# Reading the interface between a minibinder and acyl carrier protein

The starting design is a helical minibinder of 94 residues that lays its second helix across a bacterial acyl carrier protein, with its first and fourth helices also touching the target. Every structure and binding outcome described here comes from computational prediction, with nothing measured.

Target sequence: MLPEIQSVFRDVFDDDTIVVERQTTAADVEQWDSLMHVTLMVHIERKFGVRFSSSEVSKLKNVGELVDLVTHHVQQKERGGAP

Starting design: SLSERETEEVGRTFIRLSGGDLDELERDISIFFLYHYPFYTDEELERELPNITAAVAAILRQFRAAGLGPMSEAEIERRAERVAEGVVEFLRNR

Co-folded model of the target and the binder:
Amino acid sequence: MLPEIQSVFRDVFDDDTIVVERQTTAADVEQWDSLMHVTLMVHIERKFGVRFSSSEVSKLKNVGELVDLVTHHVQQKERGGAP
Amino acid sequence: SLSERETEEVGRTFIRLSGGDLDELERDISIFFLYHYPFYTDEELERELPNITAAVAAILRQFRAAGLGPMSEAEIERRAERVAEGVVEFLRNR
């Protein structure tokens, strides 16, 4: 999942050199401001066919939590859908 | 609070990202403000509520002006208040 998330970062920030790790935070990526945060979330939702609540998004501390959130929603969708 | 220029930029971006869907637009705006104001006190949030409401209303007017959905001024204000109040309430209970 992490390589796929990194691909989204590179696409959204238009920078093929971006590398993300589980501990990477918004403070580690200069381009990652409030506007780009929403942009990342929308692109991730579209790529994986999932939908996040505002609550889930606002609680994310780092890329690792984002990877885990995406993984959770993808697994729920594959098991016949979450509510 | 956001300047008029910043609000217009945010509006353009989220109208495009939402694909012209009003519910998507309002969700995207909500996430933006939740991320934008993570460390405000309750008093600061109450002070910011009118500014958030005004910013959301301005973005909804951009959405209307783009021909994506009719809304009266009363509906715009009602939706803007709902979004802004939801953001503030969430941040107060964080």

From binder helix 1, Thr13, Phe14 and Leu17 cover target Leu35, Val38 and Thr39. On helix 2, Asp24's eventual neighbors aside, the contacts run end to end: binder Glu24 and Arg27 form salt bridges with target Arg51 and Glu45, respectively, while binder Asp28, Ile31, Phe32, Leu34, Tyr35 and His36 spread over the target surfaces around Ser34, Val38 and Ser54. Binder Phe90 and Arg94 sit by target Ser58.

Each variant is compared with the parent sequence, meaning the best design up to that point.

## The binder's helices and C-terminal tail

What does Glu9→Tyr + Phe32→Asp do to the binder? Predicted affinity decreases sharply. Binder Glu9 only grazes target Leu35, whereas Phe32 rests against target Ser34 and Leu35, and the variant has no reliable bound position. A charge beside a leucine is plausibly costly, but the two substitutions cannot be separated.

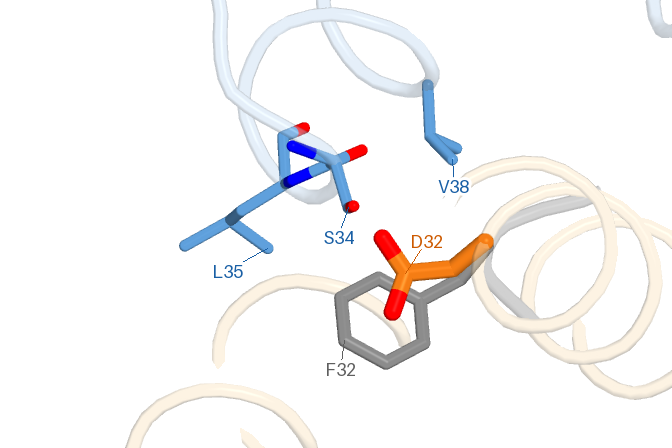
Phe32→Asp laid onto the parent's pose near target Ser34, Leu35 and Val38, with the old side chain gray, the new one orange and target residues blue. Here and below, any dashes link polar atoms that lie close in one sampled model; the discussion ignores those that don't recur across predictions.

How does Arg27→Glu + Ile31→Ala fare on helix 2? It is computed to be unfavorable. Binder Arg27 pairs with target Glu45 and hydrogen-bonds to the backbone of target Phe52, while Ile31 nestles among target Val38, Ser54 and Val57. The variant's placement is uncertain, so charge repulsion and lost hydrophobic bulk are only likely explanations.

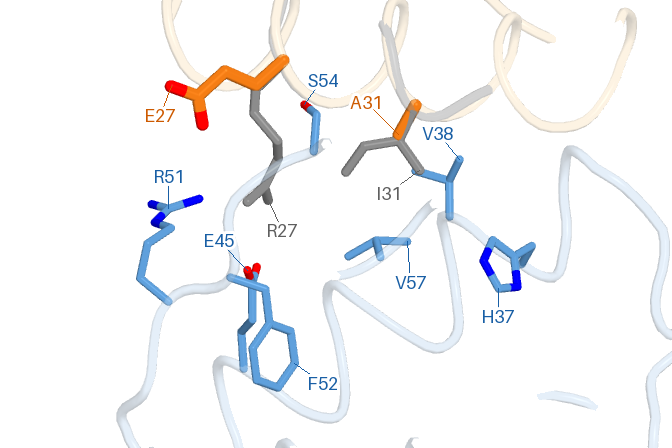
Arg27→Glu + Ile31→Ala laid onto the parent's pose near target Val38, Glu45, Phe52 and Val57.

What follows from Thr13→Leu + Tyr35→Gln? Predicted affinity decreases by a wide margin. In the parent sequence, Thr13 touches target Leu35, and Tyr35 lies against target Asp33, Ser34 and His37. No dependable complex emerges to show whether the bulkier leucine or the missing ring matters more.

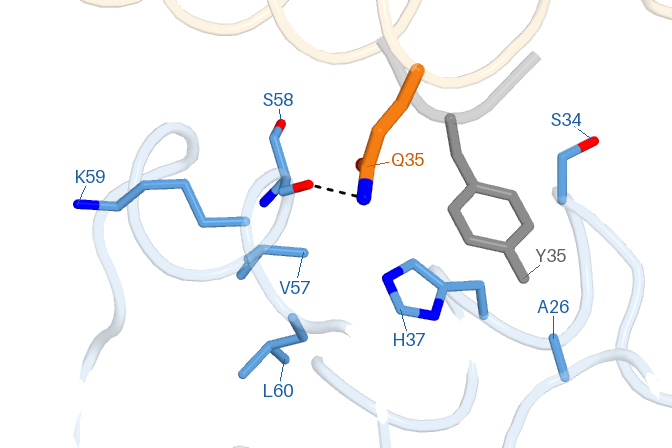
Tyr35→Gln with target Ala26, Ser34, His37 and Ser58.

And Tyr35→Ser + Arg94→Asn? Predicted affinity is essentially unchanged, and the parent sequence stays. Binder Ser35 trades the ring's contacts for a hydrogen bond to target Ser34. At the tail, Asn94 loses arginine's hydrogen bond to the backbone of target Ser58 and just brushes target Lys59. The new bond may offset these losses.

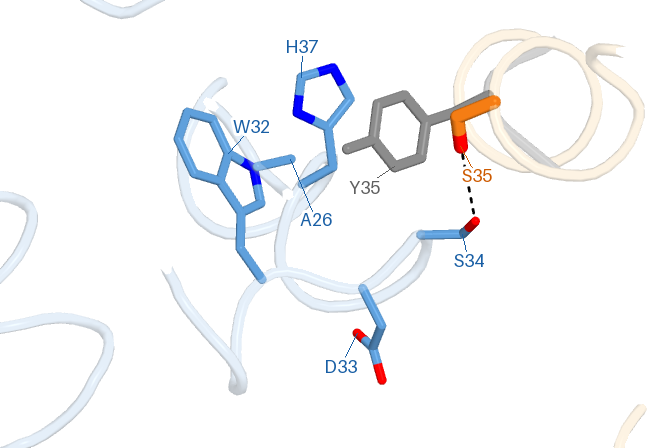
Tyr35→Ser with target Asp33, Ser34 and His37.

What does Arg94→Trp do alone? The substitution is computed to be unfavorable. It removes the arginine that bonds to target Ser58, and the binder can no longer be placed with confidence. Since asparagine gives up that bond in a variant with no net penalty, tryptophan's bulk may be the difficulty.

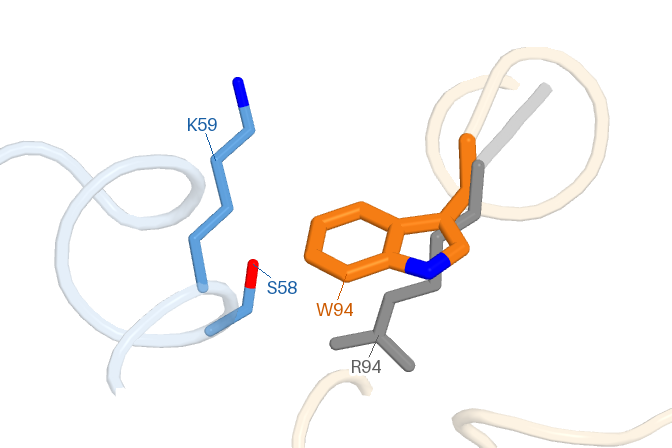
Arg94→Trp with target Ser58 and Lys59.

How does the interface respond to Phe14→Met + Phe32→Asp? Predicted affinity decreases steeply. Both binder rings touch target Leu35 in the parent sequence, and Phe14 also reaches target Val38. The new contacts are unresolved. Both variants carrying Asp32 fare badly, which casts suspicion on it without isolating it.

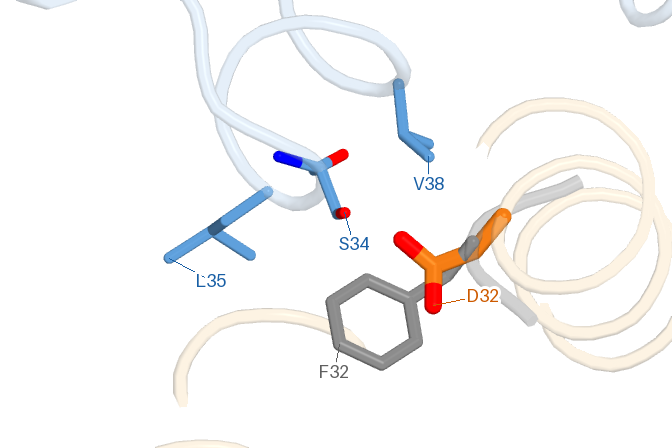
Phe32→Asp laid onto the parent's pose near target Ser34, Leu35 and Val38.

What about Phe14→Pro? It is computed to be strongly unfavorable. The ring that covers target Leu35 and Val38 is gone, and no trustworthy binding mode remains. Proline lacks the backbone hydrogen that helical hydrogen bonding requires, so it probably disturbs helix 1 as well.

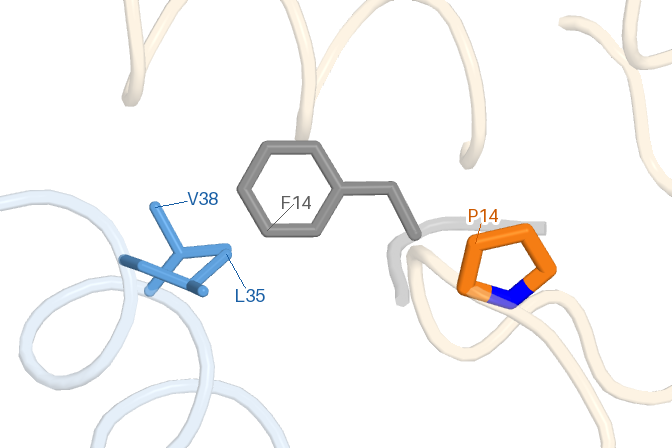
Phe14→Pro laid onto the parent's pose near target Leu35 and Val38.

## The patch around target His37

What happens with Tyr35→Phe, which removes only a hydroxyl? Predicted affinity increases greatly, and this variant becomes the parent sequence. The binder's ring keeps its contacts with target Asp33, Ser34 and His37 and now meets target Ala26 too. Perhaps it settles more closely without a polar tip that needs water or a bonding partner.

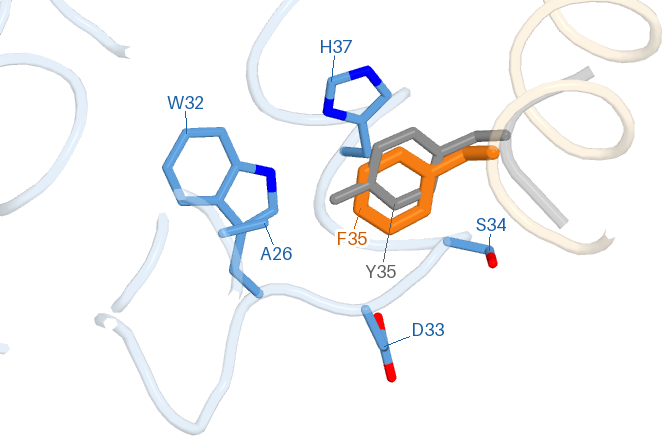
Tyr35→Phe with target Ala26, Asp33, Ser34 and His37.

Where does Phe35→Thr lead? It brings a large decrease in predicted affinity. Threonine touches target His37 and Ser58 but lets go of Ala26, Asp33 and Ser34. Binder Leu34 gains target Ser54, yet binder His36 loses its hydrogen bond to target Ser34, and Phe90 parts from target Ser58. A short, branched side chain apparently cannot span this patch as phenylalanine does.

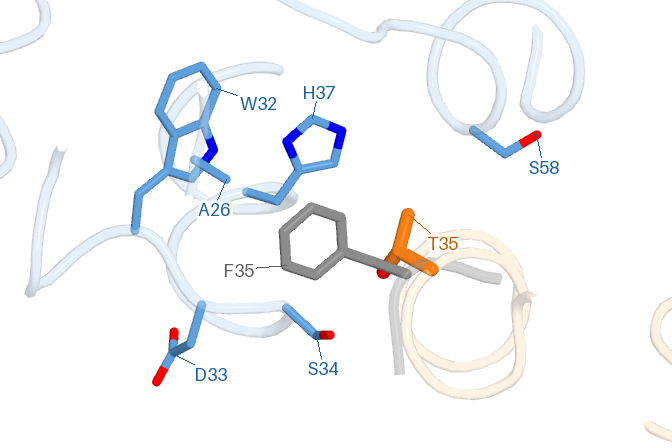
Phe35→Thr with target Ala26, Ser34, His37 and Ser58.

How does Ser30→Asn + Phe35→Tyr compare? The pair is computed to be unfavorable. Binder Asn30 turns a glancing contact with target Ser54 into a hydrogen bond, and binder Leu17 and Arg27 gain target Val38 and Arg51, respectively. However, Tyr35 misses target Ala26, and binder Phe90 leaves target Ser58 and Lys59. Given the earlier single substitution, the restored hydroxyl is the likelier cause.

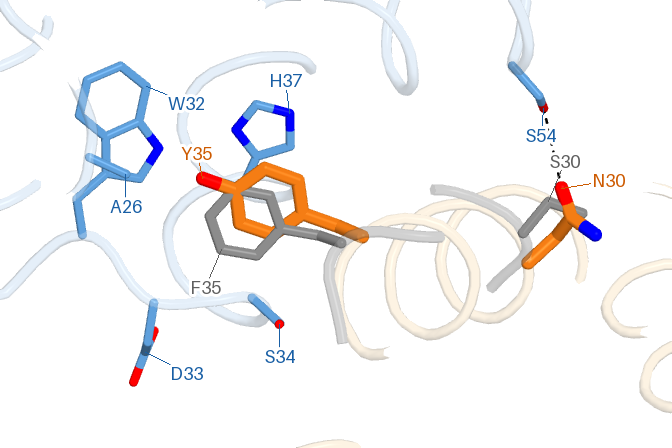
Ser30→Asn + Phe35→Tyr with target Ala26, His37 and Ser54.

## From target Val38 to Arg51

What comes of Phe14→Leu + Asp28→Leu? Predicted affinity increases, and both substitutions are carried forward. Binder Leu14 still covers target Leu35 and Val38, while Leu28 extends aspartate's contact with target Val38 to Val42. Binder Arg27, Phe32 and Leu34 also pick up target Arg51, Val38 and Ser54, respectively. Leucine should suit valines better than a carboxylate does, though neither substitution is tested alone.

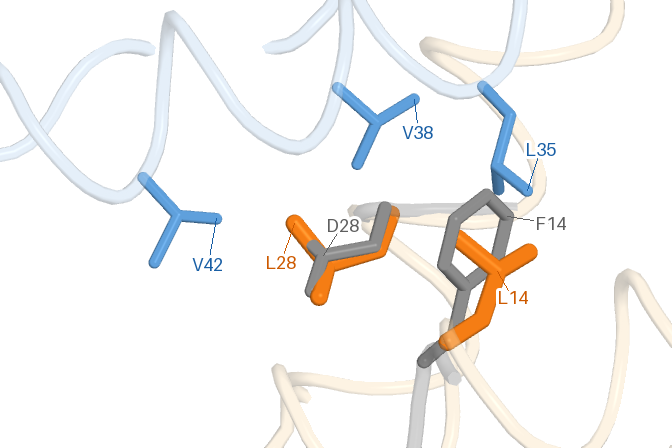
Phe14→Leu + Asp28→Leu with target Leu35, Val38 and Val42.

Which way does Glu24→Arg + Leu28→His move the design? Predicted affinity decreases. The salt bridge from binder position 24 to target Arg51 gives way to neighboring positive charges. His28 still touches target Val38 and Val42, but binder Phe32 loses target Val38. Repulsion and histidine's greater polarity could both contribute.

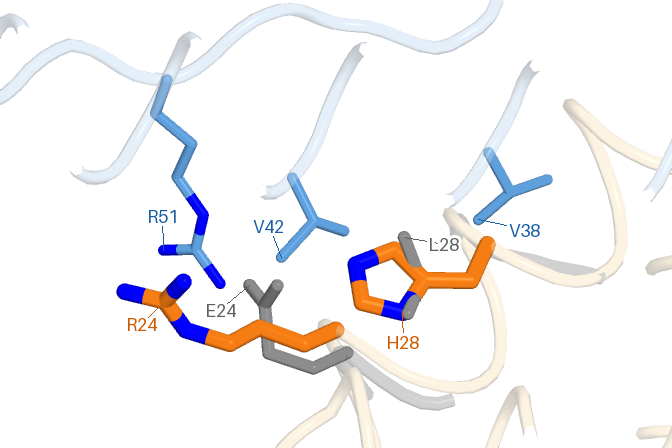
Glu24→Arg + Leu28→His with target Val38, Val42 and Arg51.

What is the effect of Glu24→Asp + Pro38→Arg? The combination is computed to be favorable and becomes the parent sequence. Binder Asp24 keeps the salt bridge to target Arg51 with a shorter side chain. In a binder loop, Arg38 skims target Ala26, where proline has no lasting contact. These small differences do not clearly explain the gain.

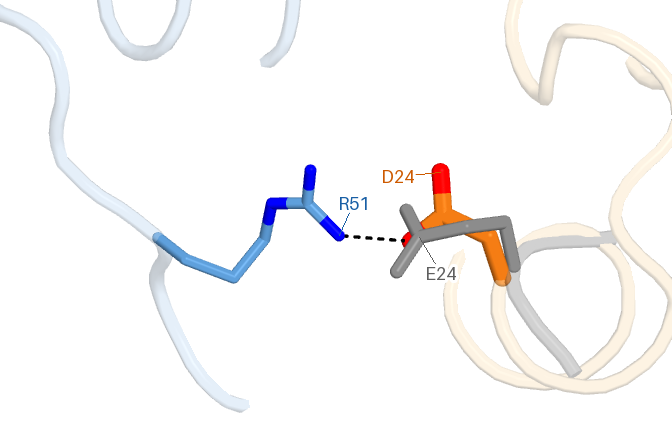
Glu24→Asp with target Arg51.

## Around target Ser34, Glu45 and Ser58

Does His36→Tyr alter the picture? Predicted affinity holds level, so histidine stays. Both binder residues lie against target Ser34 and hydrogen-bond to it, with the bond involving backbone in the tyrosine variant. The larger ring finds no new partner.

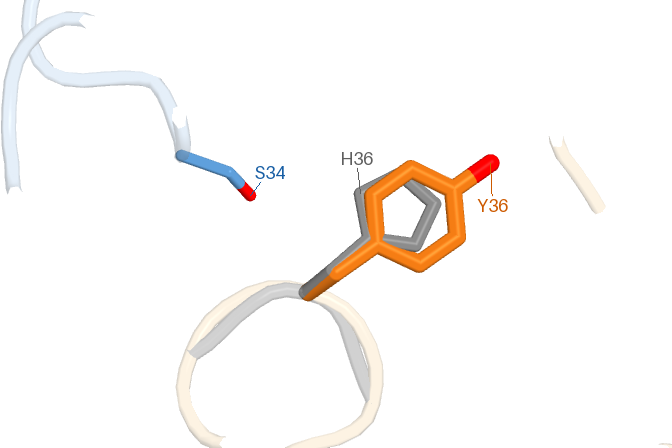
His36→Tyr with target Ser34.

How does Arg27→Lys turn out? It is computed to be neutral and is not adopted. Lysine preserves the salt bridge to target Glu45 and the bond to the backbone of target Phe52. It stays near target Arg51 without nestling against it, and binder Leu17 loses target Val38. Either positive side chain seems to serve.

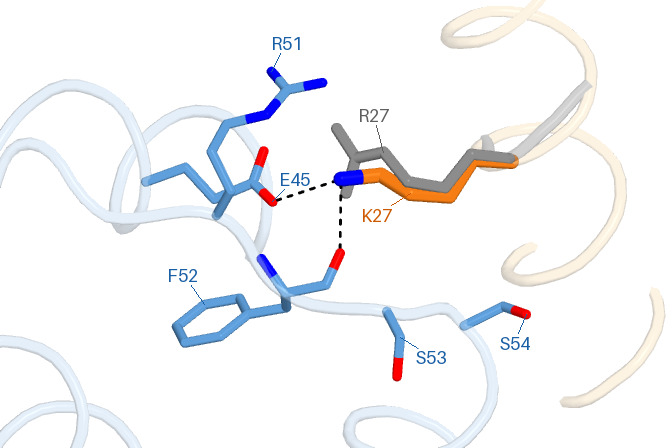
Arg27→Lys with target Glu45, Arg51 and Phe52.

On helix 4, what does Phe90→Tyr bring? Predicted affinity is about the same, leaving the parent sequence in place. The binder's ring still meets target Ser55 and Ser58, though no longer Lys59. This polar surface presumably accommodates a hydroxyl without rewarding it.

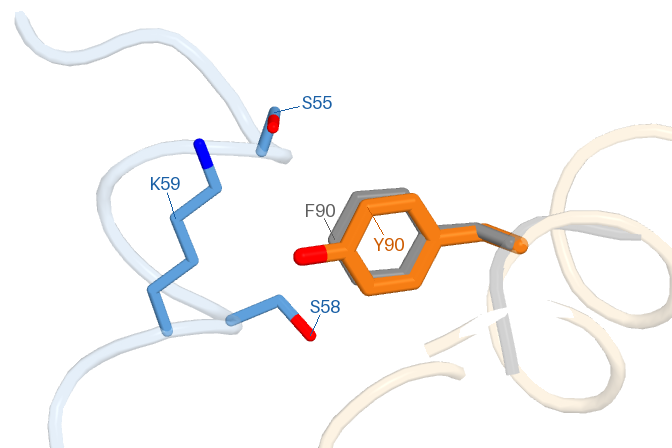
Phe90→Tyr with target Ser55, Ser58 and Lys59.

Back on helix 2, what about Leu34→Val? The computed effect is negligible, and leucine is retained. The shorter valine keeps target Ser58 but releases target Ser54, which binder Arg27 now touches, perhaps in compensation. Binder Phe90 also slips away from target Ser55.

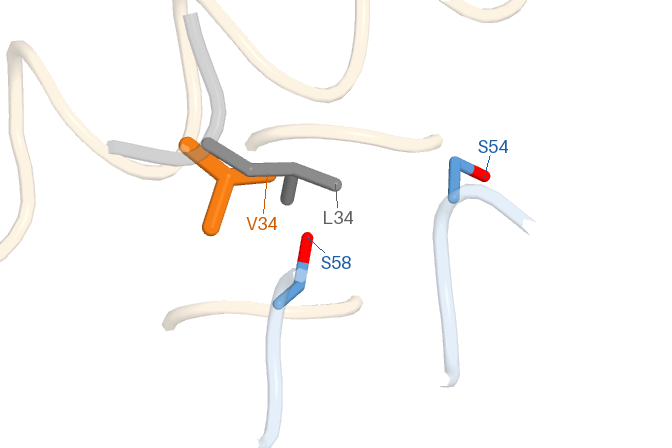
Leu34→Val with target Ser54 and Ser58.

What results from Thr13→Ala + Phe90→Ala? Predicted affinity shows no clear change, and neither substitution is kept. Binder Ala13 still touches target Leu35, while Ala90 gives up target Ser55, Ser58 and Lys59. Binder Leu14 and Leu17 lose target Leu35 and Val38, respectively. The ring at position 90 thus appears to contribute less than its contacts suggest.

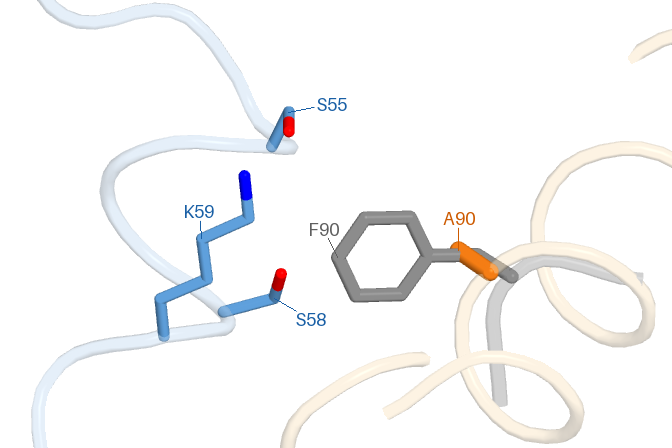
Phe90→Ala with target Ser55, Ser58 and Lys59.

In the binder loop, how does Arg38→Ala fare? It is computed to be neutral, so arginine remains. The faint contact with target Ala26 disappears, and binder Phe35 gains target Trp32. The earlier benefit of Glu24→Asp + Pro38→Arg may therefore owe more to aspartate, or to removing proline, than to arginine itself.

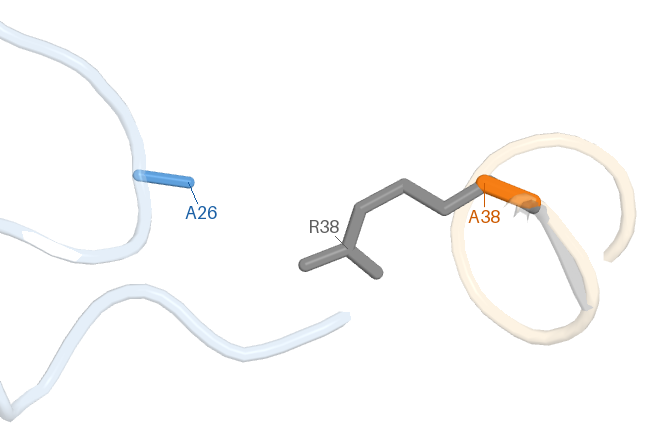
Arg38→Ala with target Ala26.

## The whole interface

The best design overall carries Phe14→Leu + Glu24→Asp + Asp28→Leu + Tyr35→Phe + Pro38→Arg. Its predicted affinity is far above that of the starting design, and its interface is modelled with confidence.

Final design: SLSERETEEVGRTLIRLSGGDLDDLERLISIFFLFHYRFYTDEELERELPNITAAVAAILRQFRAAGLGPMSEAEIERRAERVAEGVVEFLRNR

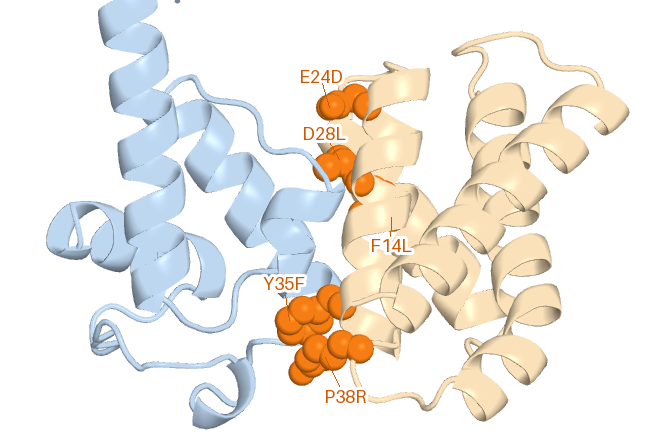
The final complex, with the target pale blue, the binder pale orange and the side chains that differ from the start as orange spheres.

The predictions favor a hydrophobic binder face over target Leu35, Val38, Val42 and Val57, supplied here by Leu14, Leu17, Leu28, Ile31 and Phe32. Much of that evidence comes from paired substitutions, and Leu17 is never varied. The clearest single preference is phenylalanine at binder position 35, against target Ala26, Asp33, Ser34 and His37.

Beside that face, the predictions favor complementary charges: an acidic residue at binder position 24 for target Arg51, and arginine or lysine at position 27 for target Glu45. Binder positions 34, 36 and 90 accept the alternatives tried, and position 38 takes alanine as readily as arginine.

In the binder, they argue against proline at 14, tyrosine or threonine in place of Phe35, and tryptophan at 94. With less certainty, they also discourage charged or polar side chains at 28 and 32, alanine at 31, and reversed charges at 24 and 27.